# Side-chain swaps in a minibinder against antibiotic biosynthesis monooxygenase

The target is antibiotic biosynthesis monooxygenase from Pasteurellaceae.

Target sequence: MSITVLATFQVKAEKVEDFLTACRELTEYTMKDKGVQTYELQRNNEDTNLFVFVERWESQADLDAHLATEHIKKAFPIFLECCQSEPVVQVFSPAF

Starting binder sequence: SLKEVNYKTIYLAKPIRLNSGLSEEDNQKYYDEVQEVIDYIKDELKNPTDLTKKEIKEYKKSLEFNKALKKVLEKRLKKLAEQ

In silico complex, binder last:
Amino acid sequence: MSITVLATFQVKAEKVEDFLTACRELTEYTMKDKGVQTYELQRNNEDTNLFVFVERWESQADLDAHLATEHIKKAFPIFLECCQSEPVVQVFSPAF
Amino acid sequence: SLKEVNYKTIYLAKPIRLNSGLSEEDNQKYYDEVQEVIDYIKDELKNPTDLTKKEIKEYKKSLEFNKALKKVLEKRLKKLAEQ
């Protein structure tokens, strides 16, 4: 059963380039993780400092393994430094 | 690196539980787990004679990560206690 994740980031204006650099690296490594189906950073059209990773994973186990990787552990402190507050992470299963 | 995974490293390689909306009880349990990992890593790094250079590097990265996670959980727990 596939898993959808929305991870939303409110980024400090002066940190956007640092944030994007970290996201590019994270994306490159994540696309090699088992079970990844989608892993795309999207930028809000009205608040250009607001971003969301739209993620699809083949299973909860694959998502759990991804969340234990070195590339996630490297990115997390960088995200905390770049964002105004902690990212909002929501996990979804298919409703039908 | 790729040959054998150190058992202690597996024990410390737990997934991040960052789901928004976790209860105060669940956040407290997670905070306690994170603190235990921090304490374990600090103890291992006091006398690293049995650790390889790779293991030391992995412990230091994990320590930095868990300290950052602890700060997040402290803010969550403070906010939940104010509700």
């Amino acid at each position: 059963m596939s898993i959808t994740v929305l991870a939303t980031f409110q980024v400090k204006a002066e940190k956007v380039e640092d944030f994007l650099t970290a996201c590019r690296e994270l994306t490159e490594y994540t696309m090699k993780d088992k079970g990844v189906q989608t892993y795309e950073l999207q930028r809000n059209n009205e608040d250009t400092n607001l971003f969301v990773f739209v993620e699809r994973w083949e299973s909860q186990a694959d998502l759990d393994a991804h969340l234990a990787t070195e590339h996630i552990k490297k990115a997390f402190p960088i995200f905390l430094e770049c964002c105004q507050s902690e990212p909002v992470v929501q996990v979804f299963s298919p409703a039908f | 690196s790729l040959k054998e995974v150190n058992y202690k490293t597996i024990y410390l390689a737990k997934p991040i539980r960052l789901n928004s909306g976790l209860s105060e009880e669940d956040n407290q349990k997670y905070y306690d787990e994170v603190q235990e990992v921090i304490d374990y890593i600090k103890d291992e790094l006091k006398n690293p004679t049995d650790l390889t250079k790779k293991e030391i590097k992995e412990y230091k990265k994990s320590l930095e990560f868990n300290k950052a996670l602890k700060k997040v959980l402290e803010k969550r727990l403070k906010k939940l206690a104010e509700q």

Every structure here is a prediction, and every verdict on binding is inferred from those structures, with nothing measured.

## Trial 1

Problem: Does I10A, which shortens a side chain in the binder's first helix, improve the starting design?

Solution: The variant ranks lower. Neither design is placed on the target with confidence, so contacts cannot explain why. The start remains the incumbent, the best design so far.

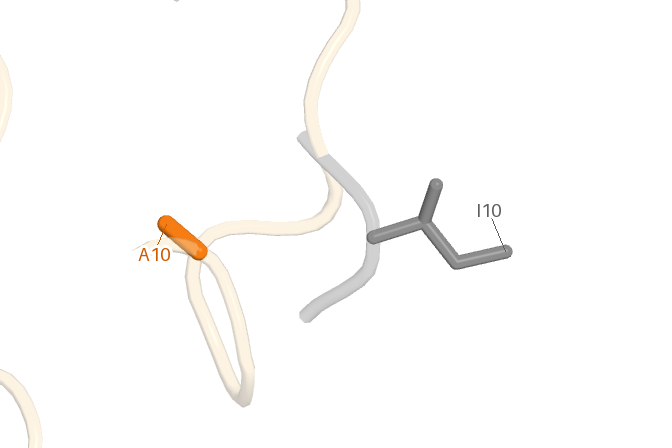
I10A, with the old binder overlaid on the new pose, the old side chain gray and the new one orange; target residues, blue in close-ups, are too distant to appear. Only one of the repeated predictions is pictured each time, with dashes for its possible hydrogen bonds; the text counts only contacts that most of the models share.

## Trial 2

Problem: How does F65L, in the binder's third helix, fare?

Solution: It is a predicted loss and is dropped. Leucine keeps the position hydrophobic but gives up the aromatic ring. With both poses uncertain, no particular contact can be blamed.

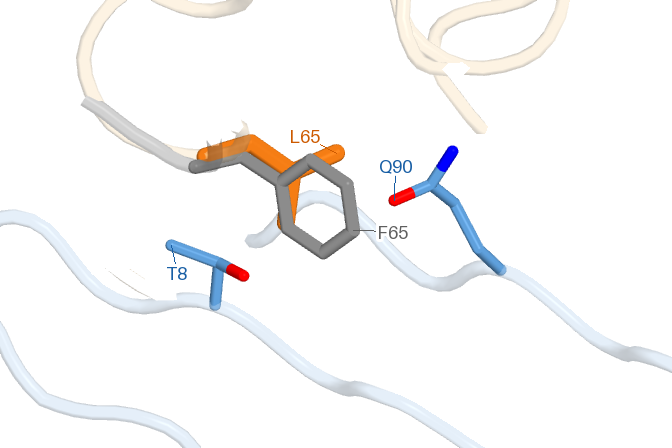
F65L, with the old binder overlaid on the new pose, beside target Thr8 and Gln90.

## Trial 3

Problem: What happens when F65K/L69K puts two lysines on the binder's third helix?

Solution: By the model, this design is less likely to bind, and the start stays. Charges replace two hydrophobic side chains, but there is no reliable pose to show what they face.

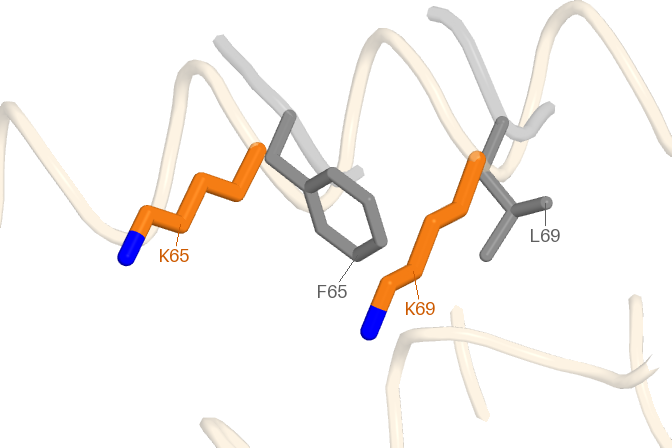
F65K/L69K, with the old binder overlaid on the new pose and no target residue in range.

## Trial 4

Problem: L12R/S20A adds a charge to the binder's first helix and removes a hydroxyl from the following loop. Where does it rank?

Solution: Lower than the start, so neither swap is kept. The binder's placement is still uncertain, leaving the result unexplained.

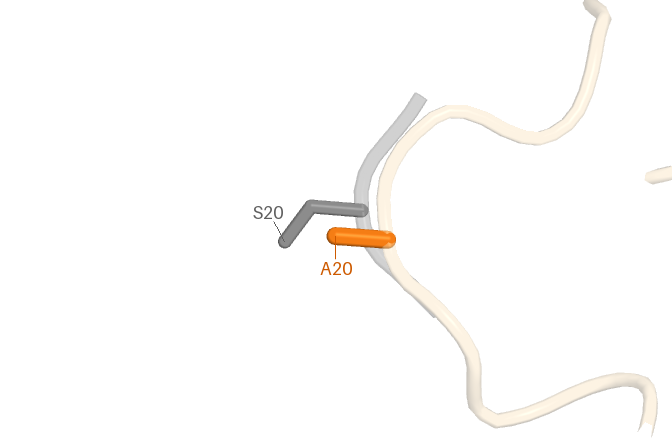
S20A, with the old binder overlaid on the new pose and no target residue nearby.

## Trial 5

Problem: What does R17I, a change from charged to hydrophobic in the binder's first helix, do?

Solution: It brings a large predicted gain and becomes the incumbent. The binder now has a confident placement, with its Ile17 against target Phe76. A compact hydrocarbon side chain probably suits this nonpolar surface better than arginine, whose charge is costly to shield from water.

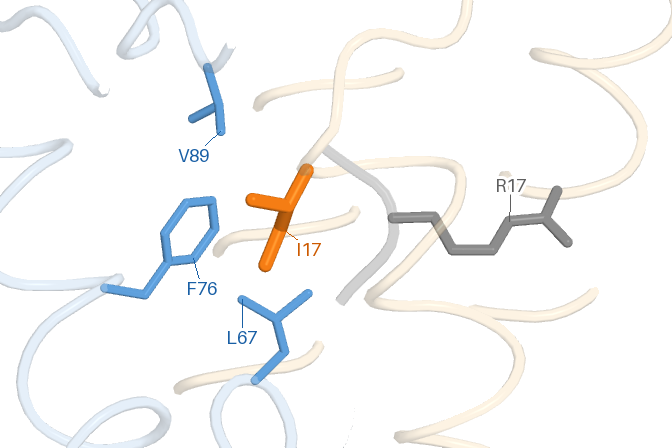
R17I with target Leu67, Phe76 and Val89.

## Trial 6

Problem: How does N19S/F65E, in the binder's loop and third helix, compare with the new incumbent?

Solution: It ranks far lower and is discarded. Binder Phe65 lies against target Lys73 and Phe76 in the incumbent, while binder Asn19 makes no consistent contact. After the swaps, the pose is uncertain. Putting a carboxylate in place of an aromatic contact is the likelier cause, though the pair does not isolate it.

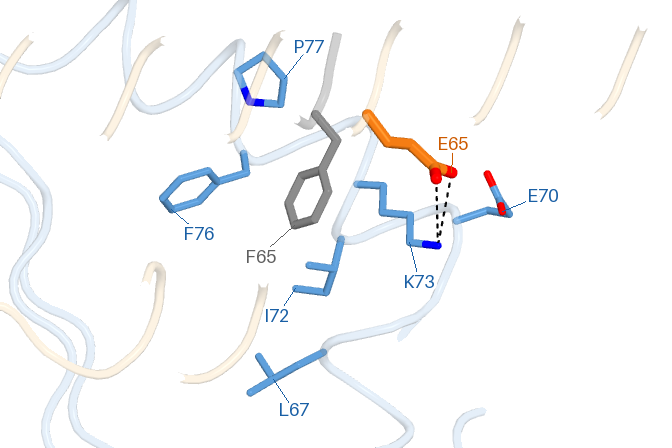
F65E with target residues including Lys73, Phe76 and Pro77.

## Trial 7

Problem: K14I/I17V removes a charge and trims a side chain in the binder's first helix. What follows?

Solution: A large predicted loss, so the incumbent stands. Binder Lys14 forms a salt bridge with target Asp64, which isoleucine cannot do, and valine has less reach than binder Ile17 toward target Phe76. Either change could explain why the variant has no dependable pose.

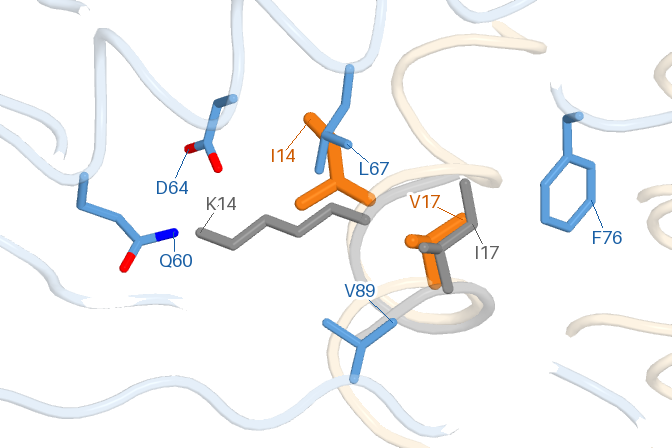
K14I/I17V with target Gln60, Asp64, Leu67, Phe76 and Val89.

## Trial 8

Problem: What comes of K14T/N19S, two small polar residues in the binder's first helix and loop?

Solution: The model finds binding far less likely, and both swaps are dropped. The placement again becomes uncertain. Threonine is short and neutral, so it cannot reproduce the salt bridge from binder Lys14 to target Asp64. That is a plausible cause, but binder Asn19 could matter to the loop's shape even without a steady target contact.

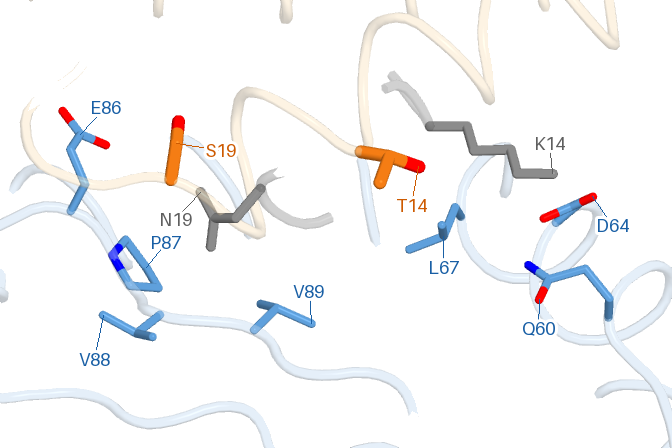
K14T/N19S with target residues including Asp64, Leu67, Glu86 and Val89.

## Trial 9

Problem: Does L69Y, a new aromatic ring on the binder's third helix, help?

Solution: No, it ranks far lower and is set aside. Binder Tyr69 meets target Phe76 as the leucine does, but target Lys73 loses its hydrogen bond with binder Asn6 and its packing with binder Lys61. The bulkier ring may shift the binder enough to disturb these other contacts.

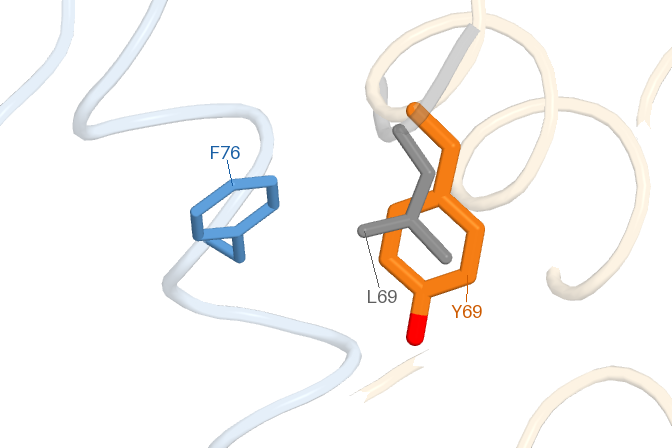
L69Y with target Phe76.

## Trial 10

Problem: What is the effect of N6K, early in the binder's first helix?

Solution: The result is a predicted loss, leaving the incumbent in place. Binder Asn6 hydrogen-bonds to target Lys73, whereas the new lysine finds no lasting partner. Binder Lys61 also loses its contact with that target lysine. Repulsion between positive charges may add to the cost of the missing bond.

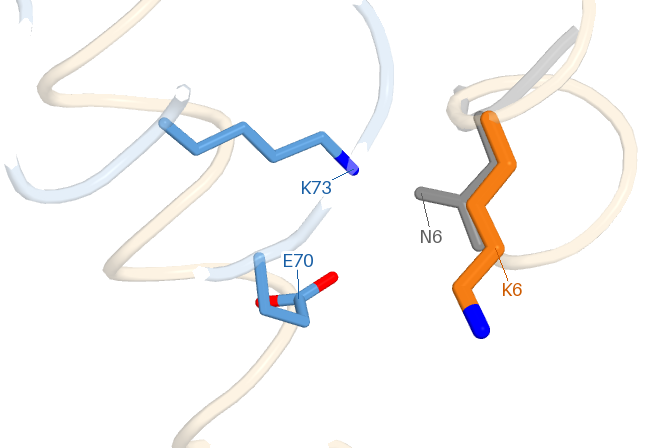
N6K with target Glu70 and Lys73.

## Trial 11

Problem: K61I exchanges a charge for a branched hydrocarbon on the binder's third helix. Where does it rank?

Solution: Far higher, and it joins R17I in the incumbent. Binder Lys61 rests against target Glu70 and Lys73, forming a salt bridge with the glutamate. Ile61 gives up the bridge but touches both residues and target Lys74 too. The carbon stems of these charged side chains seem to offer a useful hydrophobic surface. The gain comes even though binder Lys57 now sits near the like charge of target Lys74.

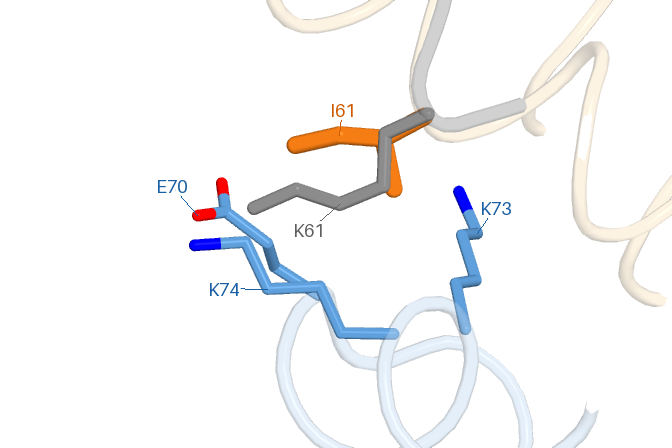
K61I with target Glu70, Lys73 and Lys74.

## Trial 12

Problem: How does I17V/V72E, spanning the binder's first and third helices, fare?

Solution: It is far less likely to bind, by the model, and is not kept. In the incumbent, binder Ile17 now contacts target Phe76 and Val89, and binder Val72 nestles against target Phe76, Leu80 and Glu86. The variant cannot be placed reliably. Glutamate would plausibly suit neither the nonpolar patch nor its acidic neighbour, though shortening Ile17 may contribute.

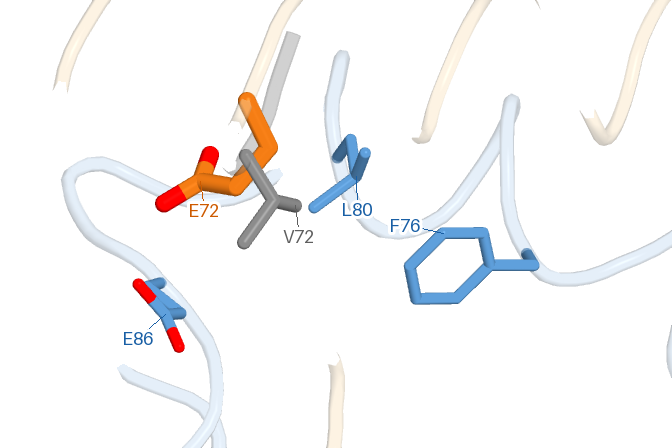
V72E with target Phe76, Leu80 and Glu86.

## Trial 13

Problem: What happens with E64N/R76K, both on the binder's third helix?

Solution: The pair ranks lower and is dropped. Binder Arg76 forms a salt bridge with target Glu86 that lysine fails to maintain, perhaps because it is shorter. Binder Asn64 sits against target Pro77, which the glutamate only grazes. Elsewhere, binder Thr9 meets target Lys73, and binder Glu58 approaches the like-charged target Glu70. The electrostatic costs may outweigh the added packing.

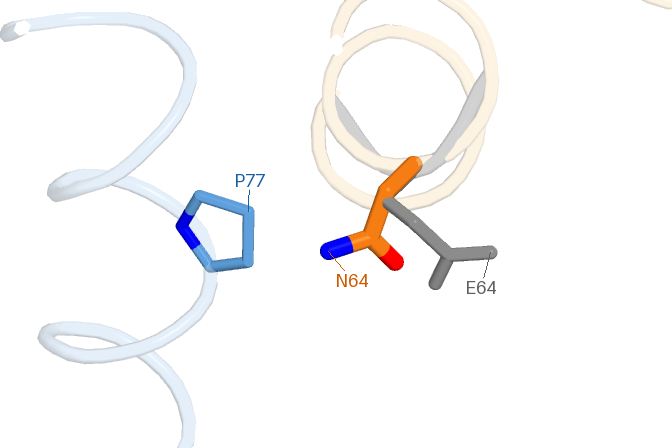
E64N with target Pro77.

## Trial 14

Problem: I10A/S62D trims a side chain on the binder's first helix and adds an acid to its third. What results?

Solution: A predicted gain, and both swaps enter the incumbent. Binder Ser62 only brushes target Lys73, whereas Asp62 lies against it and forms a salt bridge. Binder Ala10 retains little of the isoleucine's contact with target Ala68. The new charge pair is the likelier source of the gain, since I10A alone ranks lower in trial 1, but that different background leaves the credit unsettled.

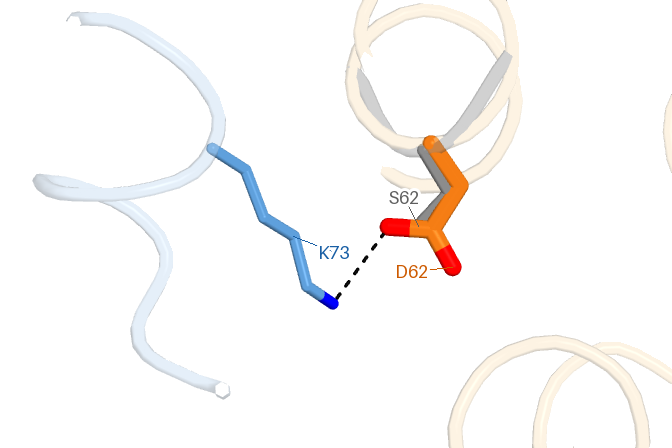
S62D with target Lys73.

## Trial 15

Problem: How does this incumbent respond to I17R, which returns arginine to the binder's first helix?

Solution: The model rates it less likely to bind, so isoleucine stays. Binder Arg17 still reaches target Phe76 but lacks the isoleucine's contact with target Val89. Together with trial 5, this suggests that the site prefers a branched hydrophobic residue.

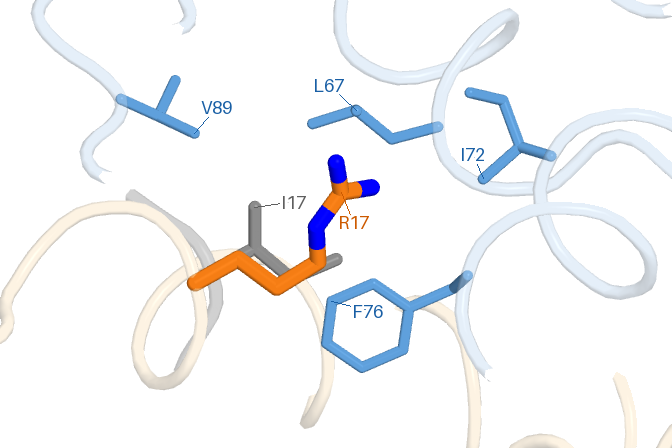
I17R with target Leu67, Ile72, Phe76 and Val89.

## Trial 16

Problem: E64F/R76E adds a ring and reverses a charge on the binder's third helix. Where does it rank?

Solution: Far lower, and the incumbent holds. Binder Phe64 makes fuller contact with target Pro77 than glutamate does, and binder Lys57 is no longer close to target Lys74. However, binder Glu76 has no steady partner, and the arginine's salt bridge to target Glu86 is gone. Reversing that charge probably dominates, though the swaps are not tested separately.

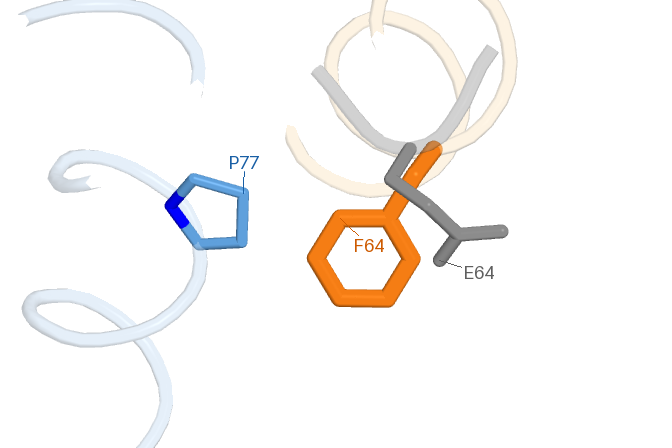
E64F with target Pro77.

## Trial 17

Problem: What does K14T/A68K, in the binder's first and third helices, do?

Solution: It produces a large predicted loss and is discarded. Binder Thr14 touches target Asp64 without the lysine's salt bridge. Binder Lys68 keeps the alanine's contacts with target Phe76 and Pro77 and adds Leu80. Binder Leu18 gains target Leu63, while binder Ile17 loses target Val89. Both the missing bridge and a long, charged residue crowding a nonpolar patch could be responsible.

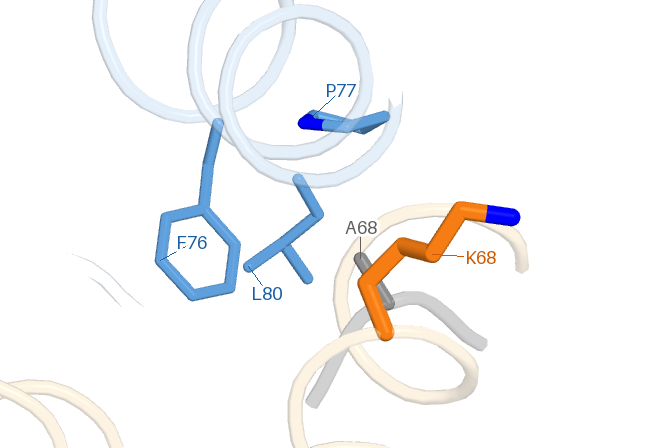
A68K with target Phe76, Pro77 and Leu80.

## Trial 18

Problem: Is K14Y/E64R, again in the binder's first and third helices, an improvement?

Solution: No, it ranks lower, and neither swap is kept. Binder Tyr14 hydrogen-bonds to target Gln60 and lies against both it and target Leu67. These contacts apparently do not make up for the lysine's salt bridge to target Asp64. Binder Arg64 only skims target Pro77, as the glutamate does, although its reversed charge may also count.

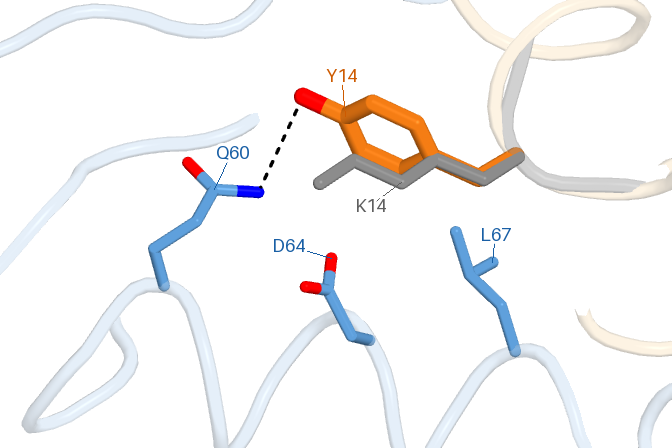
K14Y with target Gln60, Asp64 and Leu67.

## Trial 19

Problem: What is the effect of S20N, in the loop after the binder's first helix?

Solution: The ranking is essentially unchanged, and the incumbent stays. Binder Ser20 makes only glancing contact with target Glu86, and asparagine makes no consistent contact, so little appears to be at stake.

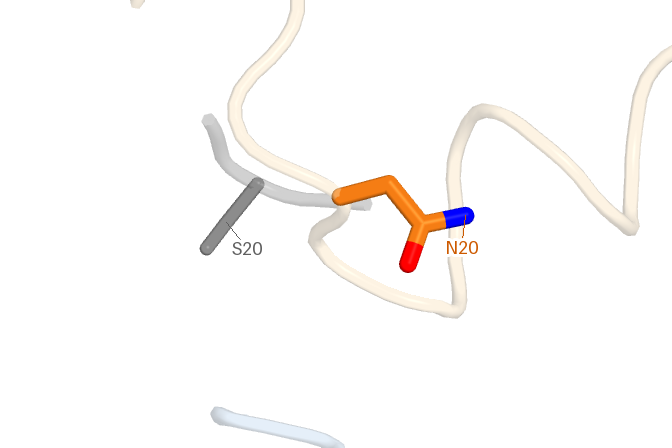
S20N, with the old binder overlaid on the new pose and no target residue close enough to show.

## The best design and what the predictions favor

The best design comes from trial 14. It carries I10A/R17I/K61I/S62D, ranks far higher than the start and has a confidently predicted interface.

Final binder sequence: SLKEVNYKTAYLAKPIILNSGLSEEDNQKYYDEVQEVIDYIKDELKNPTDLTKKEIKEYKIDLEFNKALKKVLEKRLKKLAEQ

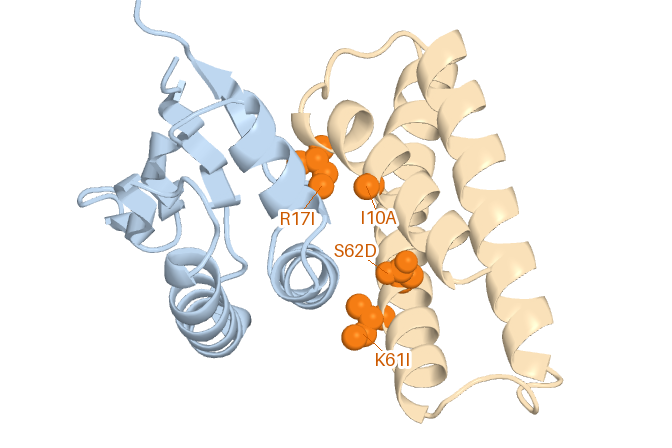
The whole final complex, with the target pale blue, the binder pale orange and side chains that differ from the start as orange spheres.

The predictions favor a hydrophobic cluster around target Phe76, formed by binder Ile17, Phe65, Ala68, Leu69 and Val72. Binder Leu18, never varied, extends it over target Leu67, Val89 and Val91. The clearest evidence is for isoleucine at binder positions 17 and 61, each a large predicted gain alone. Position 61 shows that a hydrophobic residue can suit a site lined by charged side chains, here target Glu70, Lys73 and Lys74.

Around that cluster, the model favors complementary charges: binder Lys14 with target Asp64, binder Asp62 with target Lys73, and binder Arg76 with target Glu86. Support for each comes from paired swaps and is therefore less direct.

In the binder, the predictions argue against arginine at 17, tyrosine at 69 and lysine at 6. Paired swaps also caution against charges at 65, 68 and 72, valine at 17, and giving up the salt bridges at 14 and 76, even when new packing appears in exchange.